# Side-chain edits in a nanobody against a bacterial peptidyl-prolyl cis-trans isomerase

A hydrophobic pocket bordered by arginines, with an aspartate-rich loop nearby, presents a binder with three kinds of chemistry at once: nonpolar surface to bury, positive charge to accommodate and negative charge to pair. This was the problem posed by the target, a peptidyl-prolyl cis-trans isomerase from the Terrabacteria group. All structures and binding changes described here were predicted computationally, and none was confirmed by measurement.

Target sequence: MKIIKFEIILKDGKKMQAELFPELAPISVENFVNLIKNKYFDGLIFHRVIKDFMIQGGGMDVKMNEKGGLEPIKGEFSINGWNKNATNLKHLPGVLSMARTNDMNSATSQFFIVTGDASFLDGQYASFGKLSNEESLKIALEISNCETTTHDYHDDVPTEPIIIETMNLI

Starting nanobody sequence: QVQLQESGGGLVQAGGSLRLSCTTSGFTSSIFYVSWFRQAPGEEREFVGRIYTRDGDTRYADSVKGRFTISRDNAKNTFYLQMNSLKTEDTAVYYCAALRYIGTSFYWGQGTQVTVSS

Folding the sequences together gives this model.
């Protein structure tokens, strides 16, 4: 199966490596690769982290302002009528998937990395990649266990911002 | 596709009790928690309490702790706010809101008026 590799470099110097699966979620992968190439994620944070579940980021800056400026993409998951292998990548630790609103065709840039068994999400969110190795998963787990607070109506916000320095295709 | 509808509001005397309902529909298994908020005229919307769907844990604002209880009936996809020992300052429009496990914002109900008379 074809894969596209990339890395997430955090401001503290930690690095996560991941793989994208264009055959499972071609629209989501193309969108994400374009965002990486355009450096869209530079300076954005993981703004929502939940122990034993996931870390979510890619849409908010350090002031909790939404970056925006993107067109939504079609949701590549079974309850939206997408049946091209989208349901075969289960939401298990290390999986990357697209966040969205209640509108199934509303994903833009926000994504999450699964850190616990989240298979109850299967068929409802477009899983499109996974972390490449155990070291990357350990970093995601550490992030998911960080201290959190409430900011306005946003719960589970890391008290110390977890900042994406950049992402690179590799 | 999570939809919420509040009901059970009305007029009640101070010291009395009232139970609000929040009926959910759509992809209800995706709900991480349901919160209750309230808004008095000319004031900002204020947190009242919440219930987490996975383990049933609850959390309350100090102003209502000990008087209000949040509960759930999974068979009816309904969340309840039991309000006891009501005070005139509890007068507000009450909203339920759901946050999904993965989402970008709350899903809000339309609100139900609670009026506490002295």
């Amino acid at each position: 199966m074809k894969i596209i590799k990339f890395e997430i470099i955090l401001k503290d110097g930690k690095k996560m490596q991941a793989e994208l699966f264009p055959e499972l979620a071609p629209i989501s992968v193309e969108n994400f690769v374009n965002l990486i190439k355009n450096k869209y994620f530079d300076g954005l944070i993981f703004h929502r982290v939940i122990k034993d579940f996931m870390i979510q980021g890619g849409g908010m800056d350090v002031k909790m302002n939404e970056k925006g400026g993107l067109e939504p993409i079609k949701g590549e998951f079974s309850i939206n009528g997408w049946n091209k292998n989208a349901t075969n990548l289960k939401h298990l630790p290390g999986v990357l998937s697209m966040a969205r609103t209640n509108d199934m065709n509303s994903a833009t840039s926000q994504f999450f990395i699964v850190t616990g068994d989240a298979s109850f999400l299967d068929g409802q969110y477009a899983s499109f990649g996974k972390l490449s190795n155990e070291e990357s998963l350990k970093i995601a787990l550490e992030i998911s266990n960080c201290e959190t607070t409430t900011h306005d109506y946003h719960d589970d916000v890391p008290t110390e911002p977890i900042i994406i320095e950049t992402m690179n295709l590799i | 596709q999570v939809q919420l509808q509040e009901s059970g509001g009305g007029l009640v005397q101070a010291g009395g009790s009232l139970r609000l309902s929040c009926t959910t529909s759509g992809f209800t298994s995706s709900i991480f928690y349901v919160s209750w908020f309230r808004q008095a005229p000319g004031e900002e919307r204020e947190f009242v309490g919440r219930i987490y769907t996975r383990d049933g844990d609850t959390r309350y604002a100090d102003s209502v702790k000990g008087r209000f209880t949040i509960s759930r009936d999974n068979a009816k996809n309904t969340f309840y706010l039991q309000m006891n020992s009501l005070k005139t300052e509890d007068t507000a429009v009450y909203y339920c809101a759901a946050l999904r496990y993965i989402g970008t914002s709350f899903y809000w109900g339309q609100g139900t008026q609670v009026t506490v008379s002295s």

Residues are numbered sequentially along each chain, without an antibody numbering scheme. In the starting model, the nanobody's third complementarity-determining region (CDR3) occupied the pocket, while residues of CDR1 and CDR2 reached the acidic loop. Each mutant was built on, and compared with, the best design up to that point, termed the template.

## Tyr101→Lys + Gly103→Phe

The Tyr101→Lys + Gly103→Phe mutant was predicted to be an impaired binder. In the template's CDR3, Tyr101 lay against target Phe53 and Phe120, and the Gly103 backbone hydrogen-bonded to target Gln56. The mutant could not be placed reliably on the target. A charge beside aromatic rings or bulk in place of glycine could each have been responsible.

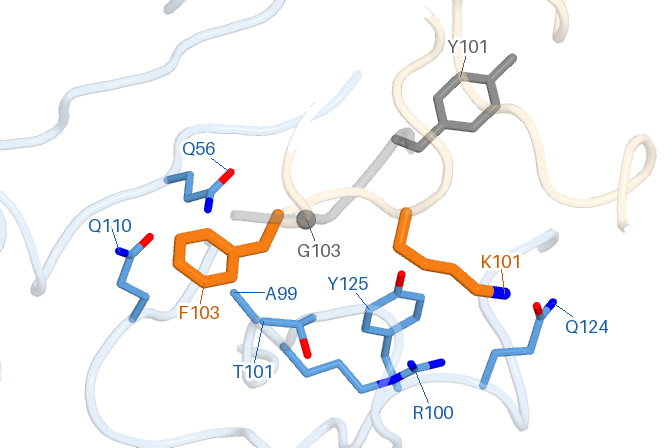
Gly103→Phe + Tyr101→Lys near target Gln56, Arg100 and Tyr125, with old side chains in gray, new ones in orange and target residues in blue. Here and below, any dashes link polar atoms that lie close in one sampled model; the text counts only contacts that most of the models share.

## Arg100→Tyr + Ile102→Tyr

Our model suggested that Arg100→Tyr + Ile102→Tyr hindered recognition of the target. Binder Arg100 had hydrogen-bonded to target Arg48, Thr101 and Tyr125, while binder Ile102 filled the pocket formed by target Phe53, Met54, Ala99, Phe112, Leu121 and Tyr125. No dependable complex emerged. Tyrosine may have been too large and polar for that pocket, although the two edits were not separated.

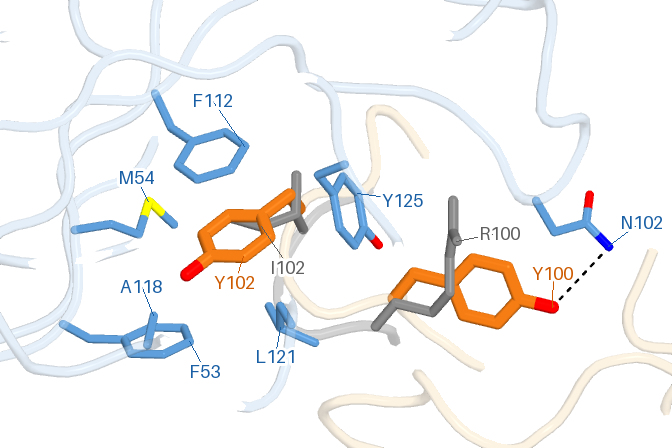
Arg100→Tyr + Ile102→Tyr with target Phe53, Met54, Asn102, Phe112, Leu121 and Tyr125.

## Arg50→Tyr

The expected effect of Arg50→Tyr was weaker binding. Arg50 in CDR2 had formed a salt bridge with target Asp155, and the mutant's binding mode was uncertain. Tyrosine can donate a hydrogen bond but offers no countercharge, so this single edit suggested that the charge mattered.

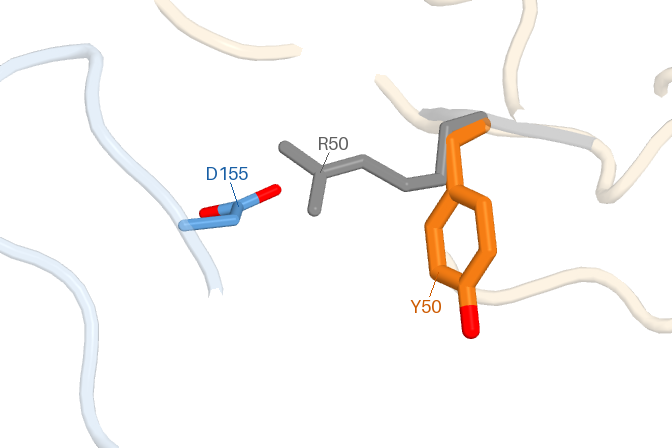
Arg50→Tyr beside target Asp155, with the mutant laid onto the template's pose.

## Arg50→Gln + Tyr107→Lys

The nanobody carrying Arg50→Gln + Tyr107→Lys underperformed the template in predicted binding. The edits removed both the charge paired with target Asp155 and a CDR3 ring that had rested on target Asn102 and hydrogen-bonded to its backbone. The new contacts could not be assigned, but the result was consistent with a need for the salt bridge.

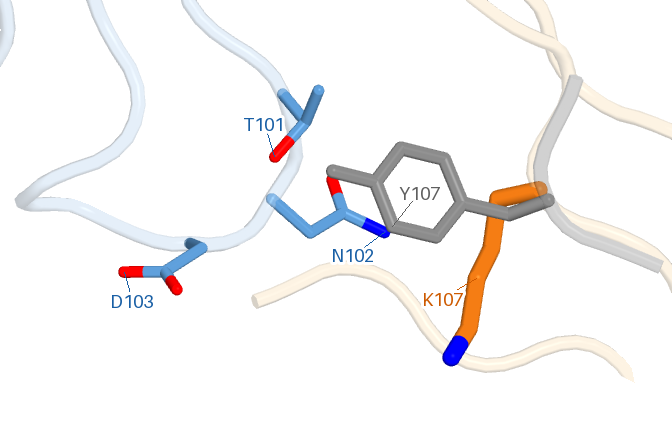
Tyr107→Lys beside target Thr101, Asn102 and Asp103.

## Tyr33→Asn + Arg50→Tyr

For Tyr33→Asn + Arg50→Tyr, the computed verdict was impaired binding. Tyr33 in CDR1 and Arg50 in CDR2 had converged on target Asp155, through a hydrogen bond and a salt bridge respectively. The mutant had no well-defined pose. Because Arg50→Tyr was unfavorable alone, the contribution of the asparagine remained unknown.

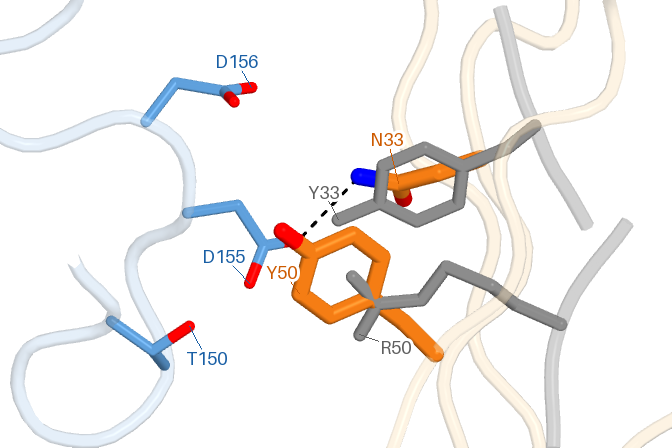
Tyr33→Asn + Arg50→Tyr with target Thr150, Asp155 and Asp156.

## Phe32→Lys + Tyr101→Leu

Modelling indicated that Phe32→Lys + Tyr101→Leu hampered recognition. Phe32 in CDR1 had covered target Ile50, and binder Tyr101 had met target Phe53 and Phe120. No trustworthy arrangement was found for the mutant. Lysine is a poor partner for nonpolar surface and leucine lacks an aromatic face, so either edit may have loosened this packing.

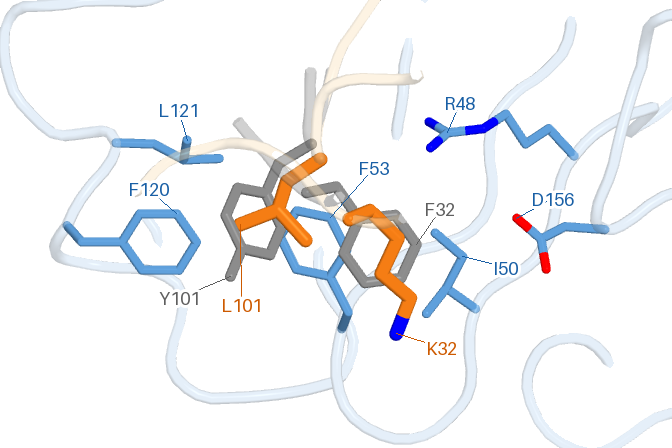
Phe32→Lys + Tyr101→Leu with target Arg48, Ile50, Phe53 and Phe120.

## Tyr33→Glu + Gly103→Thr

Binding was expected to weaken with Tyr33→Glu + Gly103→Thr. The original residues had hydrogen-bonded to target Asp155 and Gln56 respectively, and their replacements could not be positioned with confidence. Glutamate may have been repelled by the acidic loop, or the branched threonine may have crowded CDR3. The starting design remained the template.

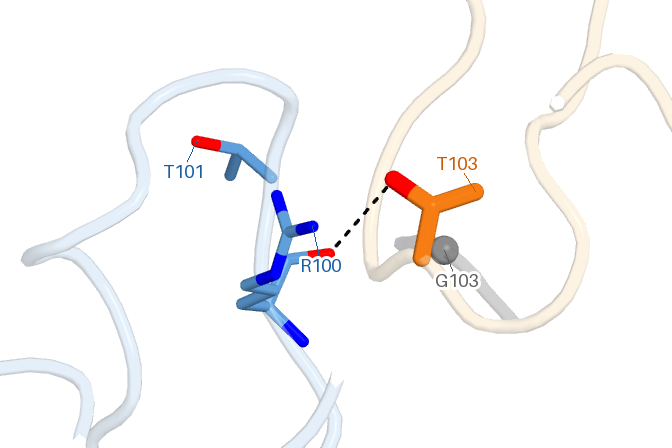
Gly103→Thr near target Arg100 and Thr101.

## Phe106→Leu

The nanobody carrying Phe106→Leu far outperformed the template in predicted binding. Like phenylalanine, leucine at this CDR3 position packed against target Tyr153. The gains appeared elsewhere: binder Val2 touched target Asn102, and the backbones of binder Gly26 and Thr28 hydrogen-bonded to target Asn102 and Arg100 respectively. The smaller side chain may have let the nanobody settle differently while preserving its hydrophobic contact. The edit was carried forward.

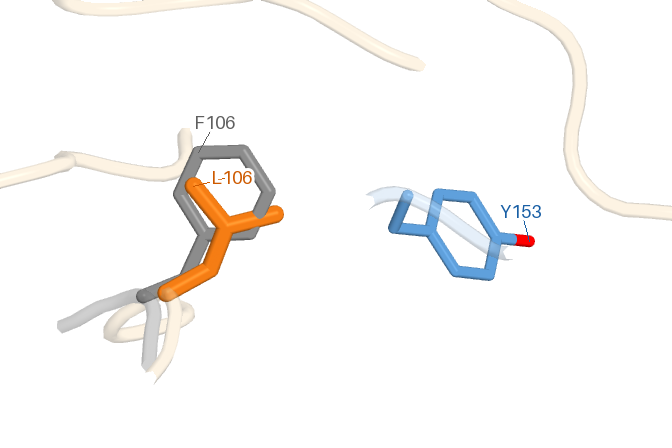
Phe106→Leu beside target Tyr153.

## Thr28→Tyr + Tyr101→Phe

The Thr28→Tyr + Tyr101→Phe mutant was predicted to be severely impaired. Thr28 in CDR1 had hydrogen-bonded to target Arg100 and Asn102, whereas tyrosine found no stable partner, and neighboring binder Ser29 lost its contacts with target Tyr125. Binder Phe101 retained the packing against target Phe53 and Phe120 and the backbone bond to target Arg48. The visible losses thus lay in CDR1, but a cost from removing the Tyr101 hydroxyl could not be excluded.

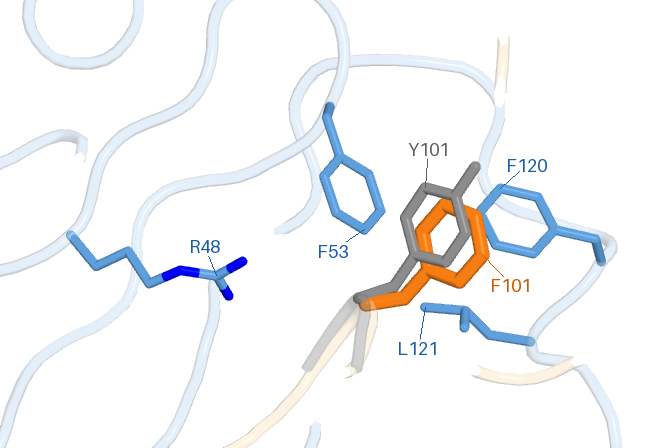
Tyr101→Phe with target Arg48, Phe53, Phe120 and Leu121.

## Phe27→Leu + Tyr101→Phe

Our model suggested that Phe27→Leu + Tyr101→Phe greatly hindered recognition. In CDR1, Phe27 had only grazed target Asn102, and leucine similarly brushed target Ile79 and Gln124. Binder Phe101 again kept the tyrosine's contacts. Backbone bonds from binder Gly26 and Thr28 disappeared as other contacts with target Asn102 formed, an exchange that did not readily explain so large a decline. Tyr101→Phe was common to both this mutant and the previous one, making it suspect, but it was not tested alone.

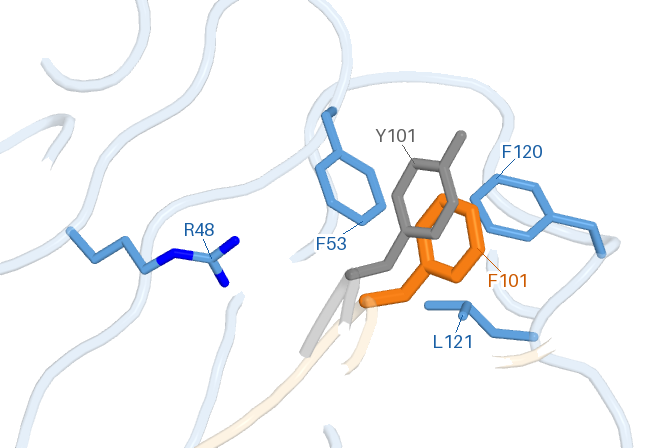
Tyr101→Phe, from the mutant also carrying Phe27→Leu, with target Arg48, Phe53, Phe120 and Leu121.

## Ser29→Lys + Gly103→Tyr

The expected effect of Ser29→Lys + Gly103→Tyr was much weaker binding. Binder Ser29 had hydrogen-bonded to target Tyr125, and binder Gly103 to target Gln56. As with phenylalanine and threonine at position 103, no reliable complex was obtained. This pattern suggested little room for a side chain there, although each replacement came with a second edit.

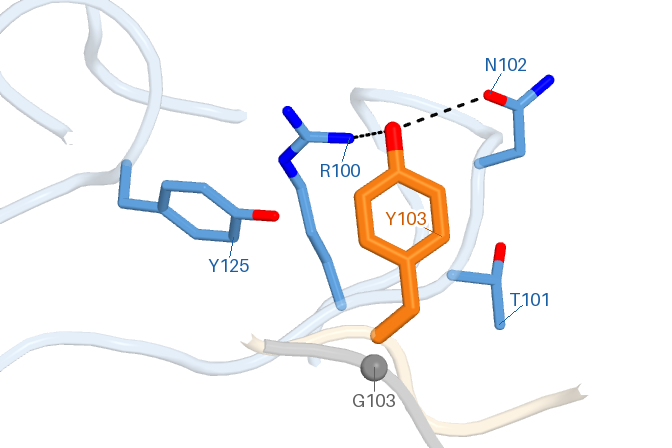
Gly103→Tyr with target Arg100, Thr101, Asn102 and Tyr125.

## Ile102→Phe

The nanobody carrying Ile102→Phe fell far short of the template in predicted binding. Isoleucine had nestled in the target's hydrophobic pocket, whereas the mutant had no convincing bound position. Since phenylalanine is also nonpolar, the likely problem was the size and shape of its rigid ring, in line with the earlier mutant bearing tyrosine here.

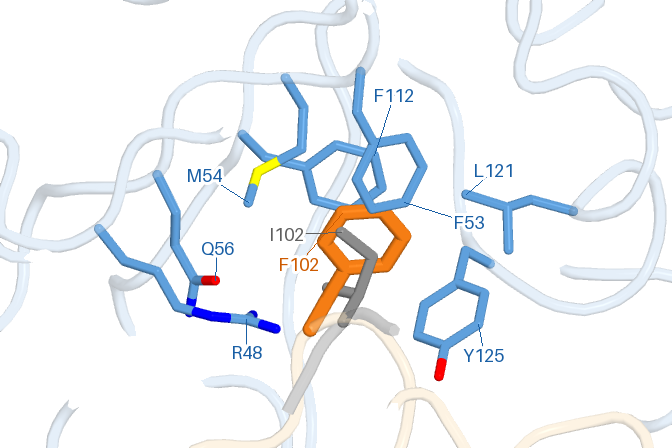
Ile102→Phe among target Phe53, Met54, Phe112, Leu121 and Tyr125.

## Tyr33→Ile + Arg100→Asp

For Tyr33→Ile + Arg100→Asp, the computed verdict was an impaired binder. The binder's Arg100 had sat close to the target's own Arg100, and aspartate turned this like-charge pairing into a salt bridge. However, binder Ile33 lost the hydrogen bond to target Asp155, and binder Thr28 and Ser29 lost bonds to target Arg100 and Tyr125. The new bridge and scattered gains, such as binder Ile31 against target Phe120, apparently did not offset the costs of the two edits.

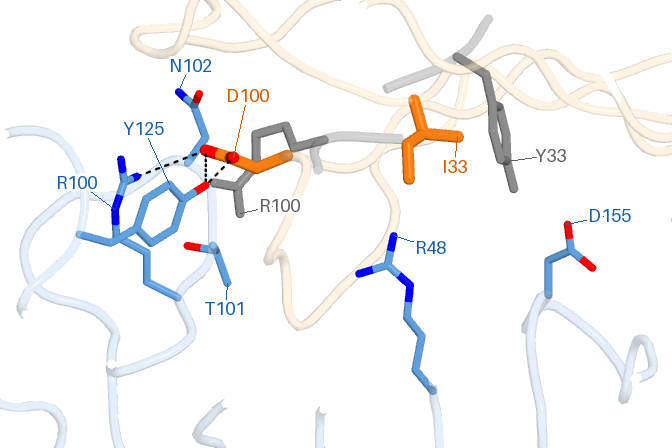
Tyr33→Ile + Arg100→Asp with target Arg48, Arg100, Tyr125 and Asp155.

## Thr28→Ile + Arg100→Leu

Modelling indicated that Thr28→Ile + Arg100→Leu enhanced recognition. Binder Ile28 gave up the threonine's bonds to target Arg100 and Asn102, and binder Leu100 only skimmed target Thr101 and Tyr125, to which arginine had hydrogen-bonded. Meanwhile, binder Gln1 and the Val2 backbone engaged target Asn102, and binder Phe27 met target Ile79.

These contacts did not clearly explain the gain. Relief of repulsion from target Arg100 may have helped, but it had not sufficed in the double mutants with tyrosine or aspartate at binder position 100, and neither edit could be credited alone. Both were carried forward.

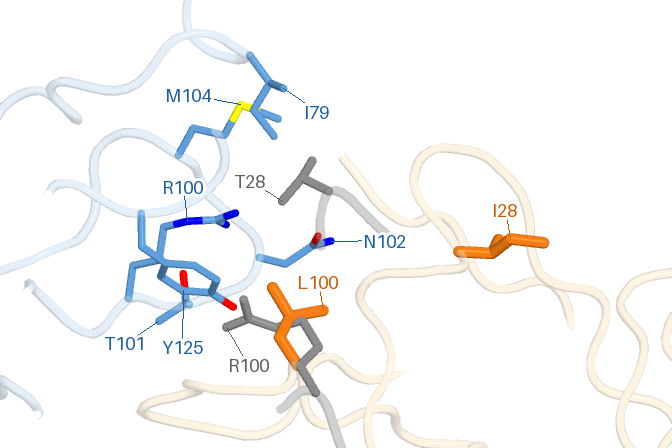
Thr28→Ile + Arg100→Leu with target Ile79, Arg100, Thr101, Asn102, Met104 and Tyr125.

## Arg50→Tyr + Ile102→Ala

Binding was expected to weaken sharply with Arg50→Tyr + Ile102→Ala. Binder Tyr50 reduced the salt bridge with target Asp155 to a hydrogen bond. Binder Ala102 kept its backbone bonds and still touched target Ala99, Phe112 and Tyr125, but no longer reached Phe53, Met54 or Leu121. An underfilled pocket probably added to the penalty already seen for Arg50→Tyr.

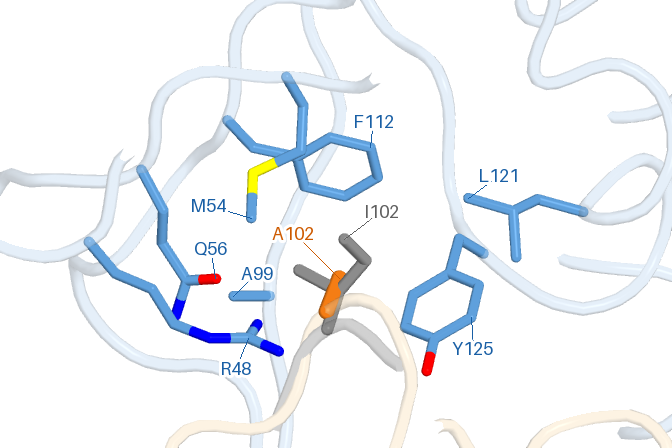
Ile102→Ala among target Met54, Ala99, Phe112, Leu121 and Tyr125.

## Tyr52→Asn

The nanobody carrying Tyr52→Asn roughly matched the template in predicted binding. Tyr52 in CDR2 had hydrogen-bonded to target Asp155, while the shorter asparagine made no persistent contact. That bond was either dispensable or balanced by other shifts, including a new one from binder Tyr33 to target Asp156. The edit was not retained.

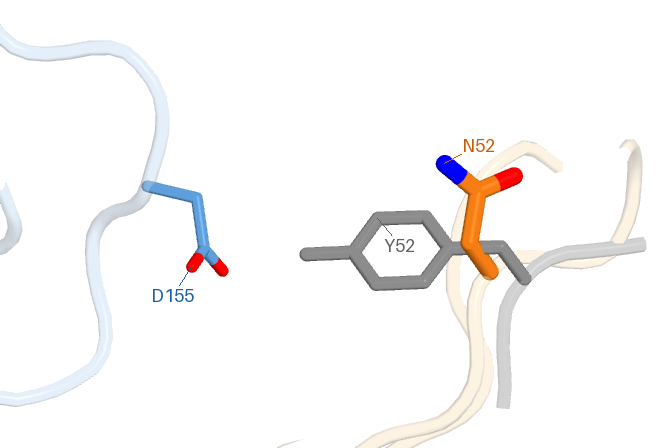
Tyr52→Asn near target Asp155.

## Tyr33→Lys + Tyr52→Lys

The Tyr33→Lys + Tyr52→Lys mutant was predicted to be an improved binder. In the template, Tyr33 made only glancing contact with target Tyr153, and Tyr52 hydrogen-bonded to target Asp155. Binder Lys33 now formed a salt bridge with target Asp155 and bonded to the Tyr153 backbone, while binder Lys52 paired with target Asp156. Binder Arg59 also gained contacts with target Thr150 and Asp152. Flexible, positively charged side chains plausibly complemented the acidic loop better than neutral rings, although their separate contributions were unresolved. Both edits were kept.

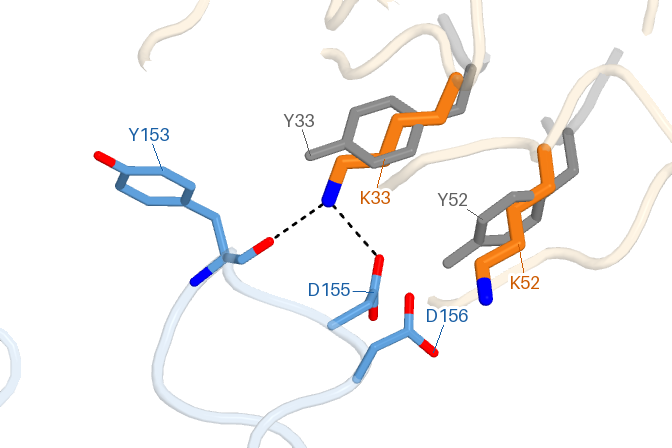
Tyr33→Lys + Tyr52→Lys with target Tyr153, Asp155 and Asp156.

## Thr28→Ile + Tyr33→Lys + Tyr52→Lys + Arg100→Leu + Phe106→Leu

The best design overall combined these five edits. It was predicted to bind far better than the starting nanobody, and its interface was modelled with confidence.

Final nanobody sequence: QVQLQESGGGLVQAGGSLRLSCTTSGFISSIFKVSWFRQAPGEEREFVGRIKTRDGDTRYADSVKGRFTISRDNAKNTFYLQMNSLKTEDTAVYYCAALLYIGTSLYWGQGTQVTVSS

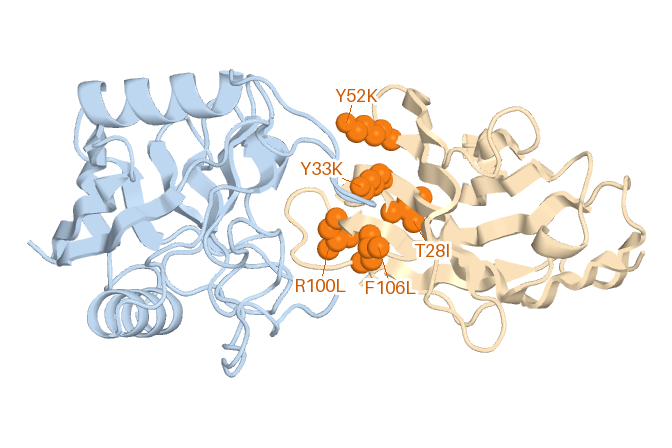
The final complex, with the target in pale blue, the binder in pale orange and the side chains that differ from the start as orange spheres.

## What the target wants from a binder

The predictions favored a CDR3 anchored by Ile102, whose branched aliphatic side chain suited the hydrophobic pocket. It was flanked by Tyr101, against target Phe53 and Phe120, and Gly103, bonded through its backbone to target Gln56. Leucine was preferred to phenylalanine at binder position 106, against target Tyr153, the only gain traced to a single edit.

Opposite target Asp155 and Asp156, the predictions favored positive charge, supplied by binder Arg50 and the Lys33 and Lys52 pair, with support from Arg59. Near target Arg100, they favored the uncharged combination of binder Ile28 and Leu100.

The predictions argued most directly against an aromatic ring at binder position 102 and against losing the charge at position 50. On the weaker evidence of paired edits, they also disfavored shrinking Ile102, replacing Tyr101 or adding a side chain at Gly103.